Q: The target is a Uma2 family endonuclease from Selenomonadaceae: MYAIQEDPKIELIQGREIAMSPASIKHILIQRNLSGILWQFLRGKKCQVLTEAEVIFDEDNHFIPDLIVVCDPDKIKKNNIDGAPDFIVEVLSPSTHRRDITIKKEIYEKYGVKEYWIISPKDEAIEVYILRNGKYELDNIYHHFDEEDWAALSKSEKAEQQLSLKISLYDDLEIQVKEIFE

The starting nanobody, numbered sequentially along its chain, is: EVQLLESGGGEVQPGGSLRLSCAASGFTISDHQMSWYRQAPGKQREWVSTILKLGLILYAESVKGRFTISRDNAKNTLYLQMSSLRAEDTAVYYCATKRRFSGYISPAYYDYWGQGTLVTVKP

Computed backbone of the complex, before any changes:
Amino acid sequence: MYAIQEDPKIELIQGREIAMSPASIKHILIQRNLSGILWQFLRGKKCQVLTEAEVIFDEDNHFIPDLIVVCDPDKIKKNNIDGAPDFIVEVLSPSTHRRDITIKKEIYEKYGVKEYWIISPKDEAIEVYILRNGKYELDNIYHHFDEEDWAALSKSEKAEQQLSLKISLYDDLEIQVKEIFE
Amino acid sequence: EVQLLESGGGEVQPGGSLRLSCAASGFTISDHQMSWYRQAPGKQREWVSTILKLGLILYAESVKGRFTISRDNAKNTLYLQMSSLRAEDTAVYYCATKRRFSGYISPAYYDYWGQGTLVTVKP
Repeated sequence: MYAIQEDPKIELIQGREIAMSPASIKHILIQRNLSGILWQFLRGKKCQVLTEAEVIFDEDNHFIPDLIVVCDPDKIKKNNIDGAPDFIVEVLSPSTHRRDITIKKEIYEKYGVKEYWIISPKDEAIEVYILRNGKYELDNIYHHFDEEDWAALSKSEKAEQQLSLKISLYDDLEIQVKEIFE
Repeated sequence: EVQLLESGGGEVQPGGSLRLSCAASGFTISDHQMSWYRQAPGKQREWVSTILKLGLILYAESVKGRFTISRDNAKNTLYLQMSSLRAEDTAVYYCATKRRFSGYISPAYYDYWGQGTLVTVKP
């Protein structure tokens, strides 16, 4: 064995030691697609997109989010990120517990993570939370519809769908929802 | 000074058992993430098992059900009970720890290593 690619990763969530499960292929593709979109956009810019980097919020809260954007280079250490990223994405897995999602959201809010996405591979949905006045507010939920699901929508339902979204950090980046899930 | 000293290696027949020990000094093992690794000739160092500060235990798939990690806090000693040994378990076994918690198990994240103890499973 030359590589330990499926070795467990461990998070501390309010001091609890939580072993992470291996990601599904769909999870990996969503992470890769979003990372690629952001990497291309961020070339030559201040901020860094990173996947599966350990983020240390405090002694009891060490997380490994699927994707982050960090704009403060002083936070980037050799083996971890020291403090809150500007943007965090978590892609749900079958092993994800609702309690842990709730706790992580509270920690991100407490430490000032400006924007947080929860992506459901099963539902092909993106929940977007934006920090406003120290509190997360649900900004929108974006869905990808395959051909069958799209065809089943009424004309008014189709007209209400937002097929692209932006990250609050970047007014000049528009991301097609379908590109995240394809 | 942090020191880790492995012992208990030796030669054994296939299907046999051995218990490895890792005596620690300079720190309290119950306050740290403790791991066993192994390295066969010509191969990279491979993770075997980890016991975390609060007692979460993890095993590599190749040893699950055959190896048991444990610690004795009074003796400040880490153990690896190996059973149902196979030829592919032949390796130098190392215990290791790190000063601060890290969610990564890769050897690159471990700060302190013992000298190793050789386990040979005869063909």

A: All structures and binding outcomes here are computed predictions, not measurements.

Q: How would you describe the impact of the binder change L52Y?

A: Negligible, most likely. In this CDR2 position, tyrosine rests against the target's I10 and E17, as leucine does. Elsewhere, binder R100 gains contact with target I56 and a salt bridge to D82, while binder Y104 loses its hydrogen bond to the target's E54 backbone. The starting design stays.

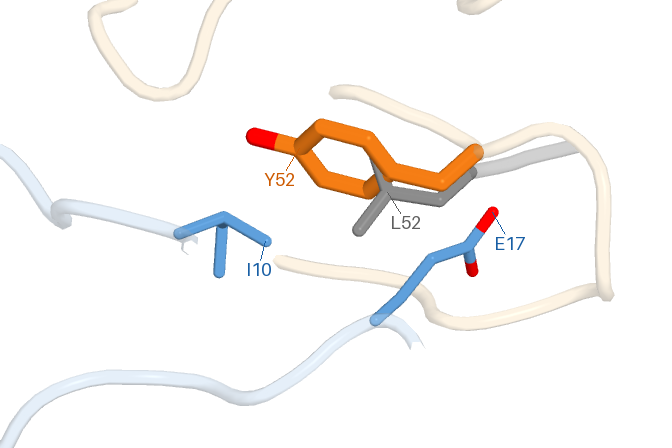
L52Y beside target I10 and E17, with the old side chain gray, the new one orange and target residues blue. Each close-up shows one of several predicted models, with close polar atoms joined by dashes; the text follows the consensus of the predictions, so the two can differ.

Q: Does the R99K mutant lose affinity for the target?

A: No, predicted affinity is preserved. Neither positively charged side chain makes a lasting target contact from this CDR3 position, and the change is not kept.

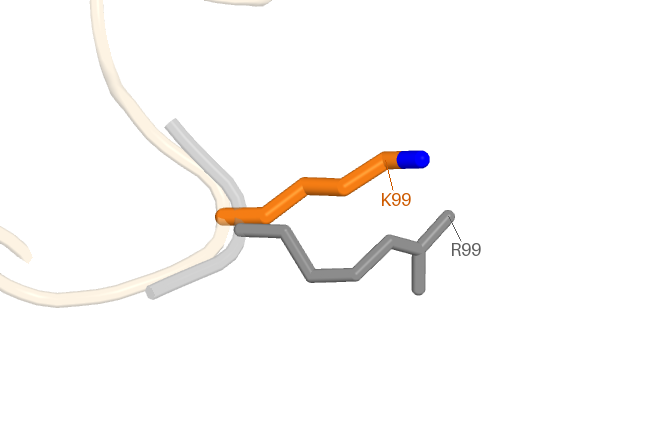
R99K, with no target residue near enough to draw.

Q: Is L52H+S102R+G103K worth pursuing for binding?

A: No, it is predicted to bind far worse, with no reliable placement on the target. In the starting CDR3, S102 hydrogen-bonds to target E54, while G103 uses its backbone to bond with E54 and the backbone of I10. Long side chains may prevent that close approach, though the loss of binder L52 could also matter.

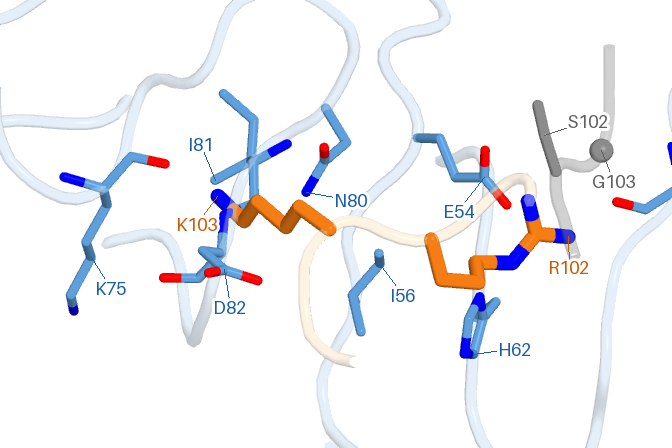
G103K and S102R on the earlier pose, near target I10, E54, I56 and H62.

Q: What does L58H+F101I+Y109S do to binding?

A: It is expected to do great harm, and the model finds no convincing pose. Three packing residues change together: L58 lies against target P8, I10 and A19, F101 against I10, L12 and H62, and Y109 against N79. Smaller or more polar replacements probably cover these surfaces poorly.

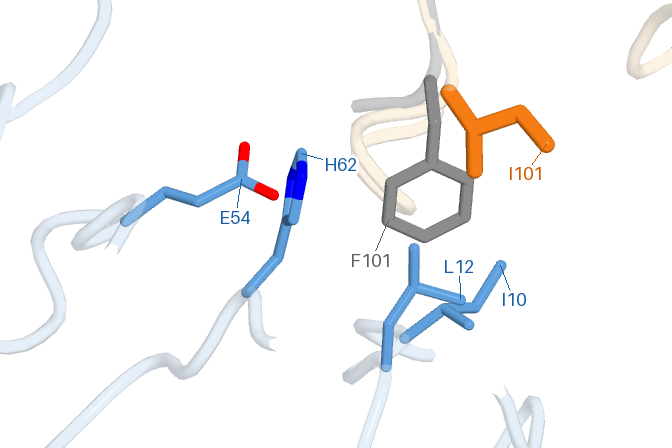
F101I on the earlier pose, with target I10, L12, E54 and H62.

Q: Does G55Y+Y109F lose affinity?

A: Yes, predicted affinity falls sharply, and the pose becomes uncertain. Binder G55 only grazes target E17, but tyrosine might distort the CDR2 turn. Phenylalanine removes the hydroxyl from the ring that meets target N79. Either change could be responsible.

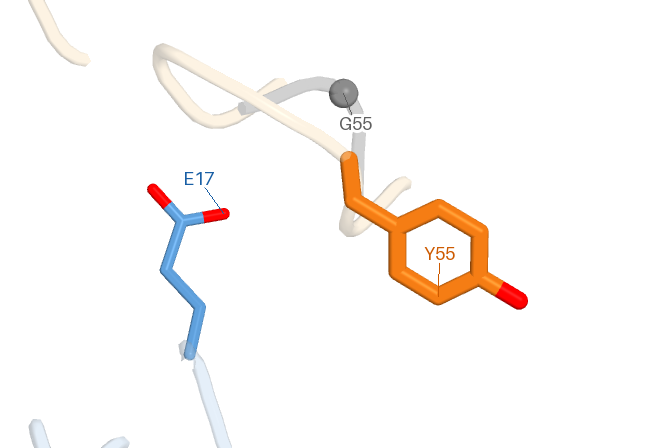
G55Y on the earlier pose, beside target E17.

Q: Is G55R+Y104K worth taking further?

A: No, modelled binding is much weaker, with no dependable pose. Binder Y104 lies against target K9 and E54 and hydrogen-bonds to the backbones of E52 and E54. Lysine gives up the ring and brings positive charge near K9, although replacing the binder's flexible G55 may also contribute.

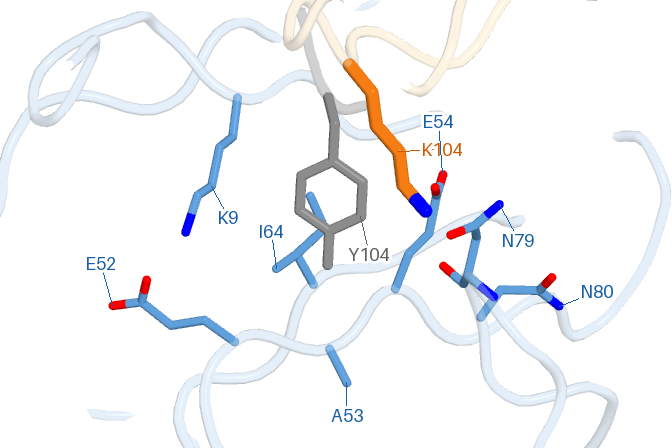
Y104K on the earlier pose, near target K9, E52, E54 and I64.

Q: How does F101I+S102K+I105A affect binding?

A: Very negatively, the prediction says, leaving no trustworthy pose. The changes remove the ring covering target I10, L12 and H62, replace the hydroxyl bonded to E54, and shorten the side chain touching P8. Their individual effects cannot be separated.

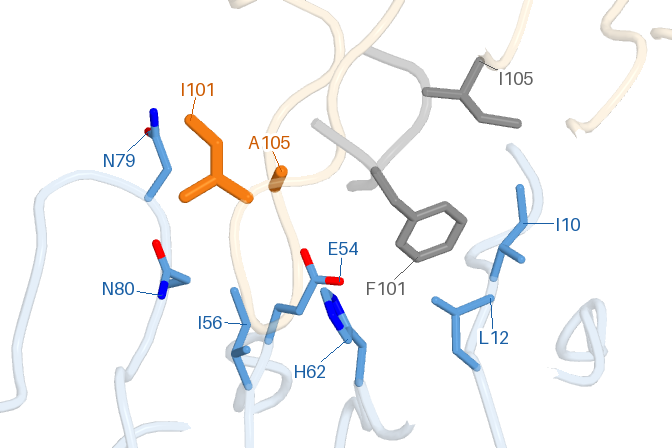
F101I and I105A on the earlier pose, near target I10, L12, E54 and H62.

Q: Does G103E alone cost affinity?

A: Yes, a large loss is predicted, and the binder cannot be placed reliably. Glycine probably lets the binder's backbone come close enough to bond with target I10 and E54. Glutamate would crowd that spot and put a negative charge beside E54. The starting sequence remains the best design so far.

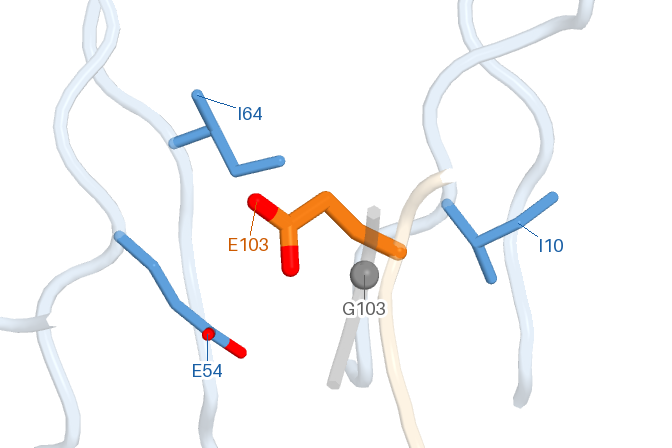
G103E with target I10, E54 and I64.

Q: Is I105V worth pursuing?

A: Yes, it is predicted to bind better and becomes the best design so far. In CDR3, valine keeps isoleucine's contact with target P8 and adds one with D7. Still branched and hydrophobic but a carbon shorter, it may fit this target loop more snugly.

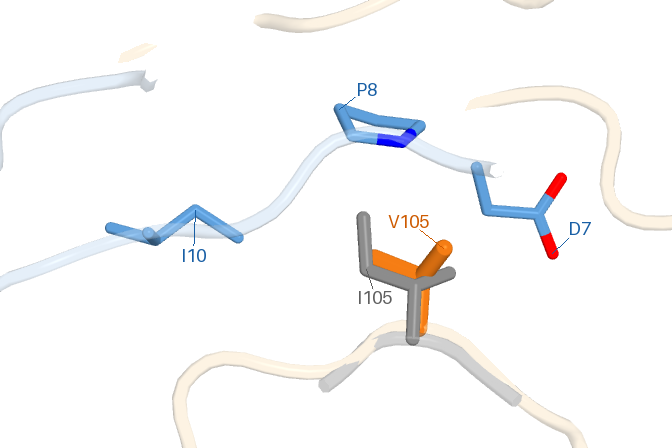
I105V with target D7, P8 and I10.

Q: On that background, what is the impact of L54G+R100Q?

A: Positive, according to the model, and both changes carry forward. G54 gives up leucine's packing against target E17 but keeps the backbone hydrogen bond, and binder L56 adds its own backbone bond to E17. Glycine may help CDR2 curl around that glutamate. Binder position 100 has no stable contact before or after, but its contribution cannot be excluded.

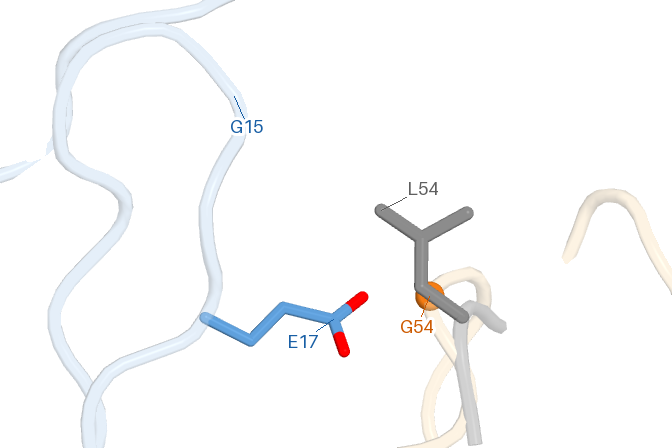
L54G with target G15 and E17.

Q: Does L52K+S102N+G103V lose affinity?

A: Yes, computed affinity drops steeply, with no credible pose, so the mutant is dropped. Valine plausibly obstructs G103's backbone pairing with target I10, while lysine puts a charge where L52 meets I10 and E17. Binder S102 only brushes target E54 by this stage.

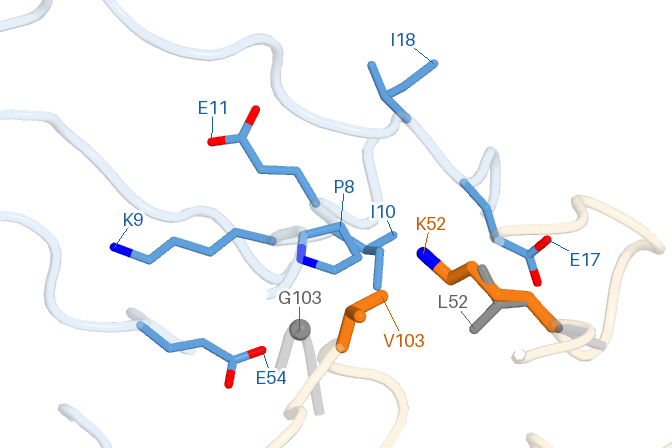
G103V and L52K on the earlier pose, near target I10, E17 and E54.

Q: Is K98V+Y104H+A108G worth pursuing?

A: Yes, predicted binding improves, making this the best design so far. Y104 contacts target K9, E52, E54 and I64, whereas H104 lies against D7 and K9 and hydrogen-bonds to D7. Binder V105 gains a backbone bond to D7, and framework residues W47 and E61 reach target E6. G108 newly skims target N79, while binder position 98 still makes no steady contact. A closer fit to the target's E6 and D7 may explain the gain, but no change is isolated.

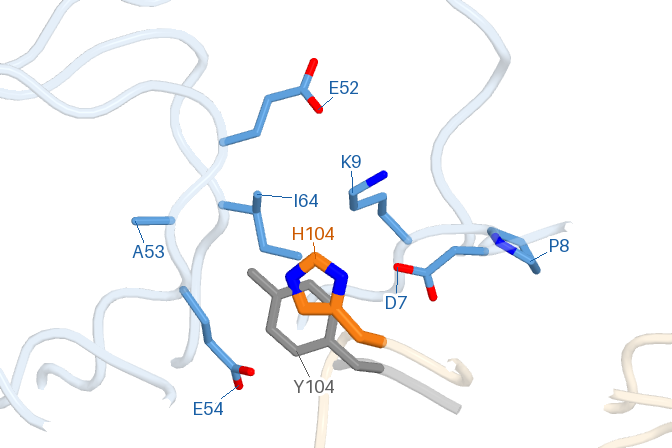
Y104H near target D7, K9, E52, E54 and I64.

Q: How would you describe the impact of G103E+H104F+S106D?

A: Strongly negative, most likely, with no settled pose, so none is kept. G103E is already damaging alone in the starting design. In addition, binder H104 and S106 both hydrogen-bond to target D7. Phenylalanine's ring cannot make that bond, and aspartate would probably repel D7.

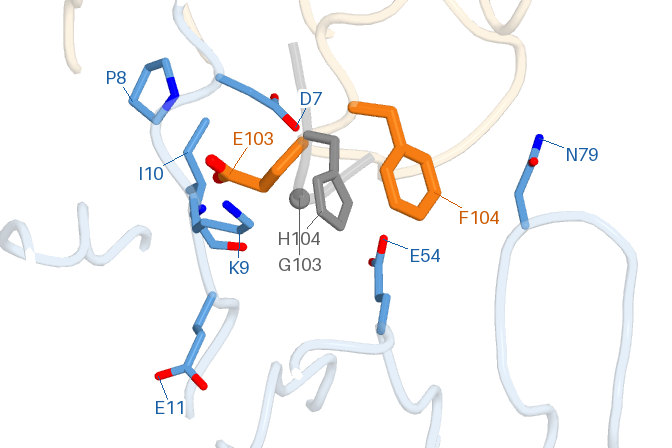
H104F and G103E on the earlier pose, near target D7, K9, I10 and E54.

Q: Does F101S+H104Y+Y109E lose affinity?

A: Yes, the predicted loss is large, and the mutant is set aside. S101 loses phenylalanine's contacts with target I10, L12, E54 and H62, and E109 lets go of N79. The binder shifts, bringing Y104 onto target I10, L12 and E17 and breaking G103's backbone pairing with I10. New framework contacts with target I4, Q5 and D7 apparently cannot compensate.

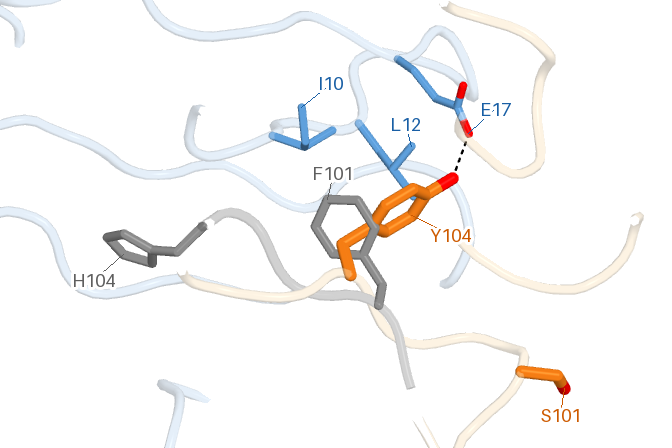
H104Y and F101S, with the old binder laid onto the new pose, beside target I10, L12 and E17.

Q: Is R99K worth pursuing on the best design so far?

A: Not for binding, which is predicted to stay about the same. Neither residue holds on to the target, although binder L56 picks up contact with target A19. Arginine stays.

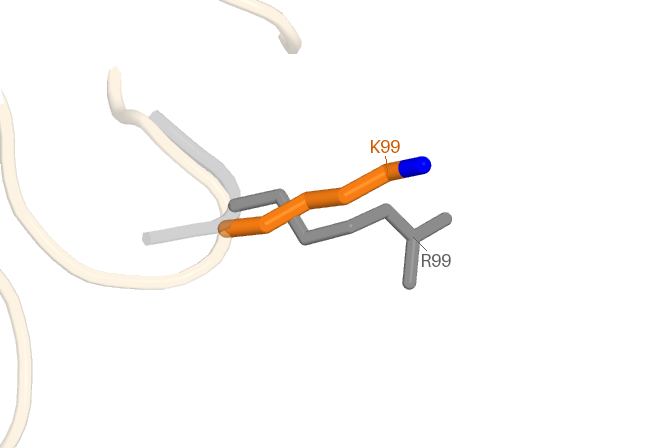
R99K, with no target residue within drawing range.

Q: What is the impact of I29V+R99K?

A: Negligible in the model, so neither is adopted. Both swaps are conservative, and neither position 29 in CDR1 nor 99 in CDR3 steadily engages the target, before or after.

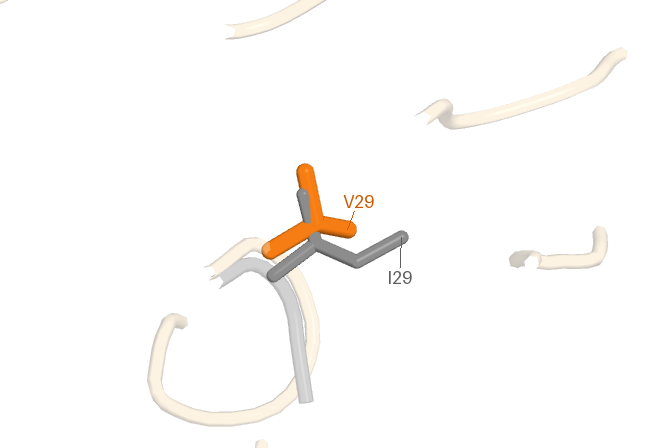
I29V, with no target residue close enough to show.

Q: Does S30G lose affinity?

A: No, affinity is expected to hold about level. This CDR1 position has no consistent target contact as serine or glycine, and the best design so far stands.

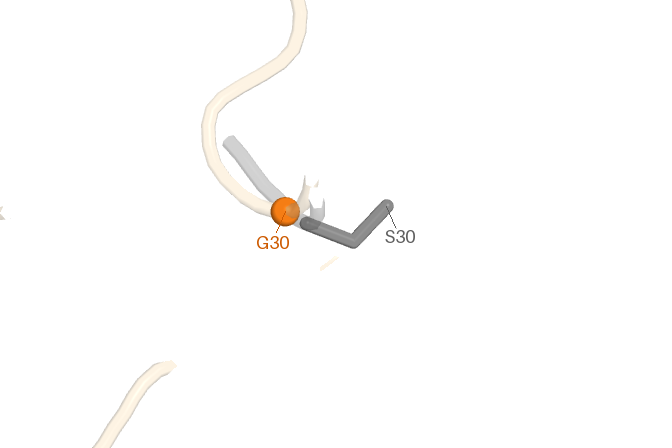
S30G, with no target residue near enough to appear.

Q: Is S30G+R99K+S106G worth pursuing?

A: Yes, it is predicted to bind better, and all three changes are kept. G106 gives up serine's hydrogen bonds to target D7 and only grazes it, while G30 and K99 still lack steady contacts. Binder H104 also loses its bond to D7, and W47 and E61 lose target E6, but G108 gains a backbone bond to target N79. These contacts do not readily explain the gain. Since S30G and R99K are each neutral alone, S106G may be letting CDR3 settle differently, though it is never tried by itself.

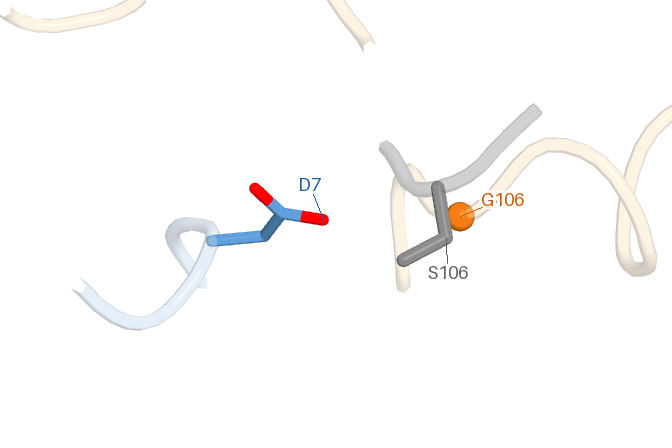
S106G beside target D7.

Q: Which design is best overall?

A: The one carrying S30G+L54G+K98V+R99K+R100Q+Y104H+I105V+S106G+A108G. It is predicted to bind far better than the start, with a confidently modelled interface: EVQLLESGGGEVQPGGSLRLSCAASGFTIGDHQMSWYRQAPGKQREWVSTILKGGLILYAESVKGRFTISRDNAKNTLYLQMSSLRAEDTAVYYCATVKQFSGHVGPGYYDYWGQGTLVTVKP

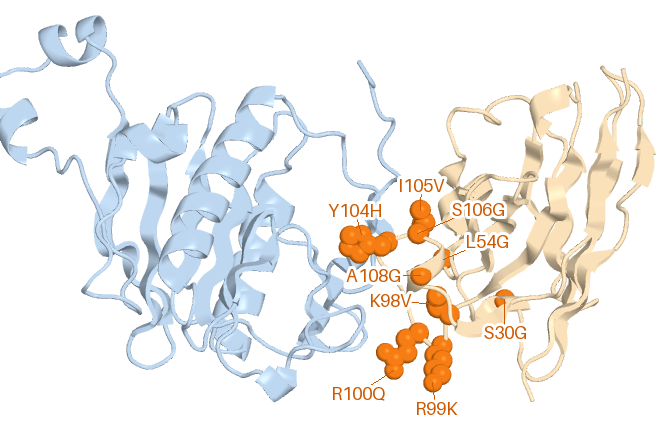
The whole final complex, with the target pale blue, the binder pale orange and side chains that differ from the start as orange spheres.

Q: What does this target want from a binder?

A: The predictions favor glycine at binder position 103, whose backbone bonds to target I10 and E54. Around it they favor hydrophobic cover: F101 over target I10, L12 and H62, L52 and L58 on I10, and W47 and a compact V105 on P8. In CDR2, the backbones of G54 and L56 hold target E17. In CDR3, a hydrogen-bonding ring such as H104 suits target K9 and the E52 backbone, while G108 and Y109 meet N79.

The clearest thing to avoid is a side chain at binder position 103. Mutants that replace F101, G55 or Y109, or put a positive charge at 102 or 104, also fare badly in the predictions, though always alongside other changes.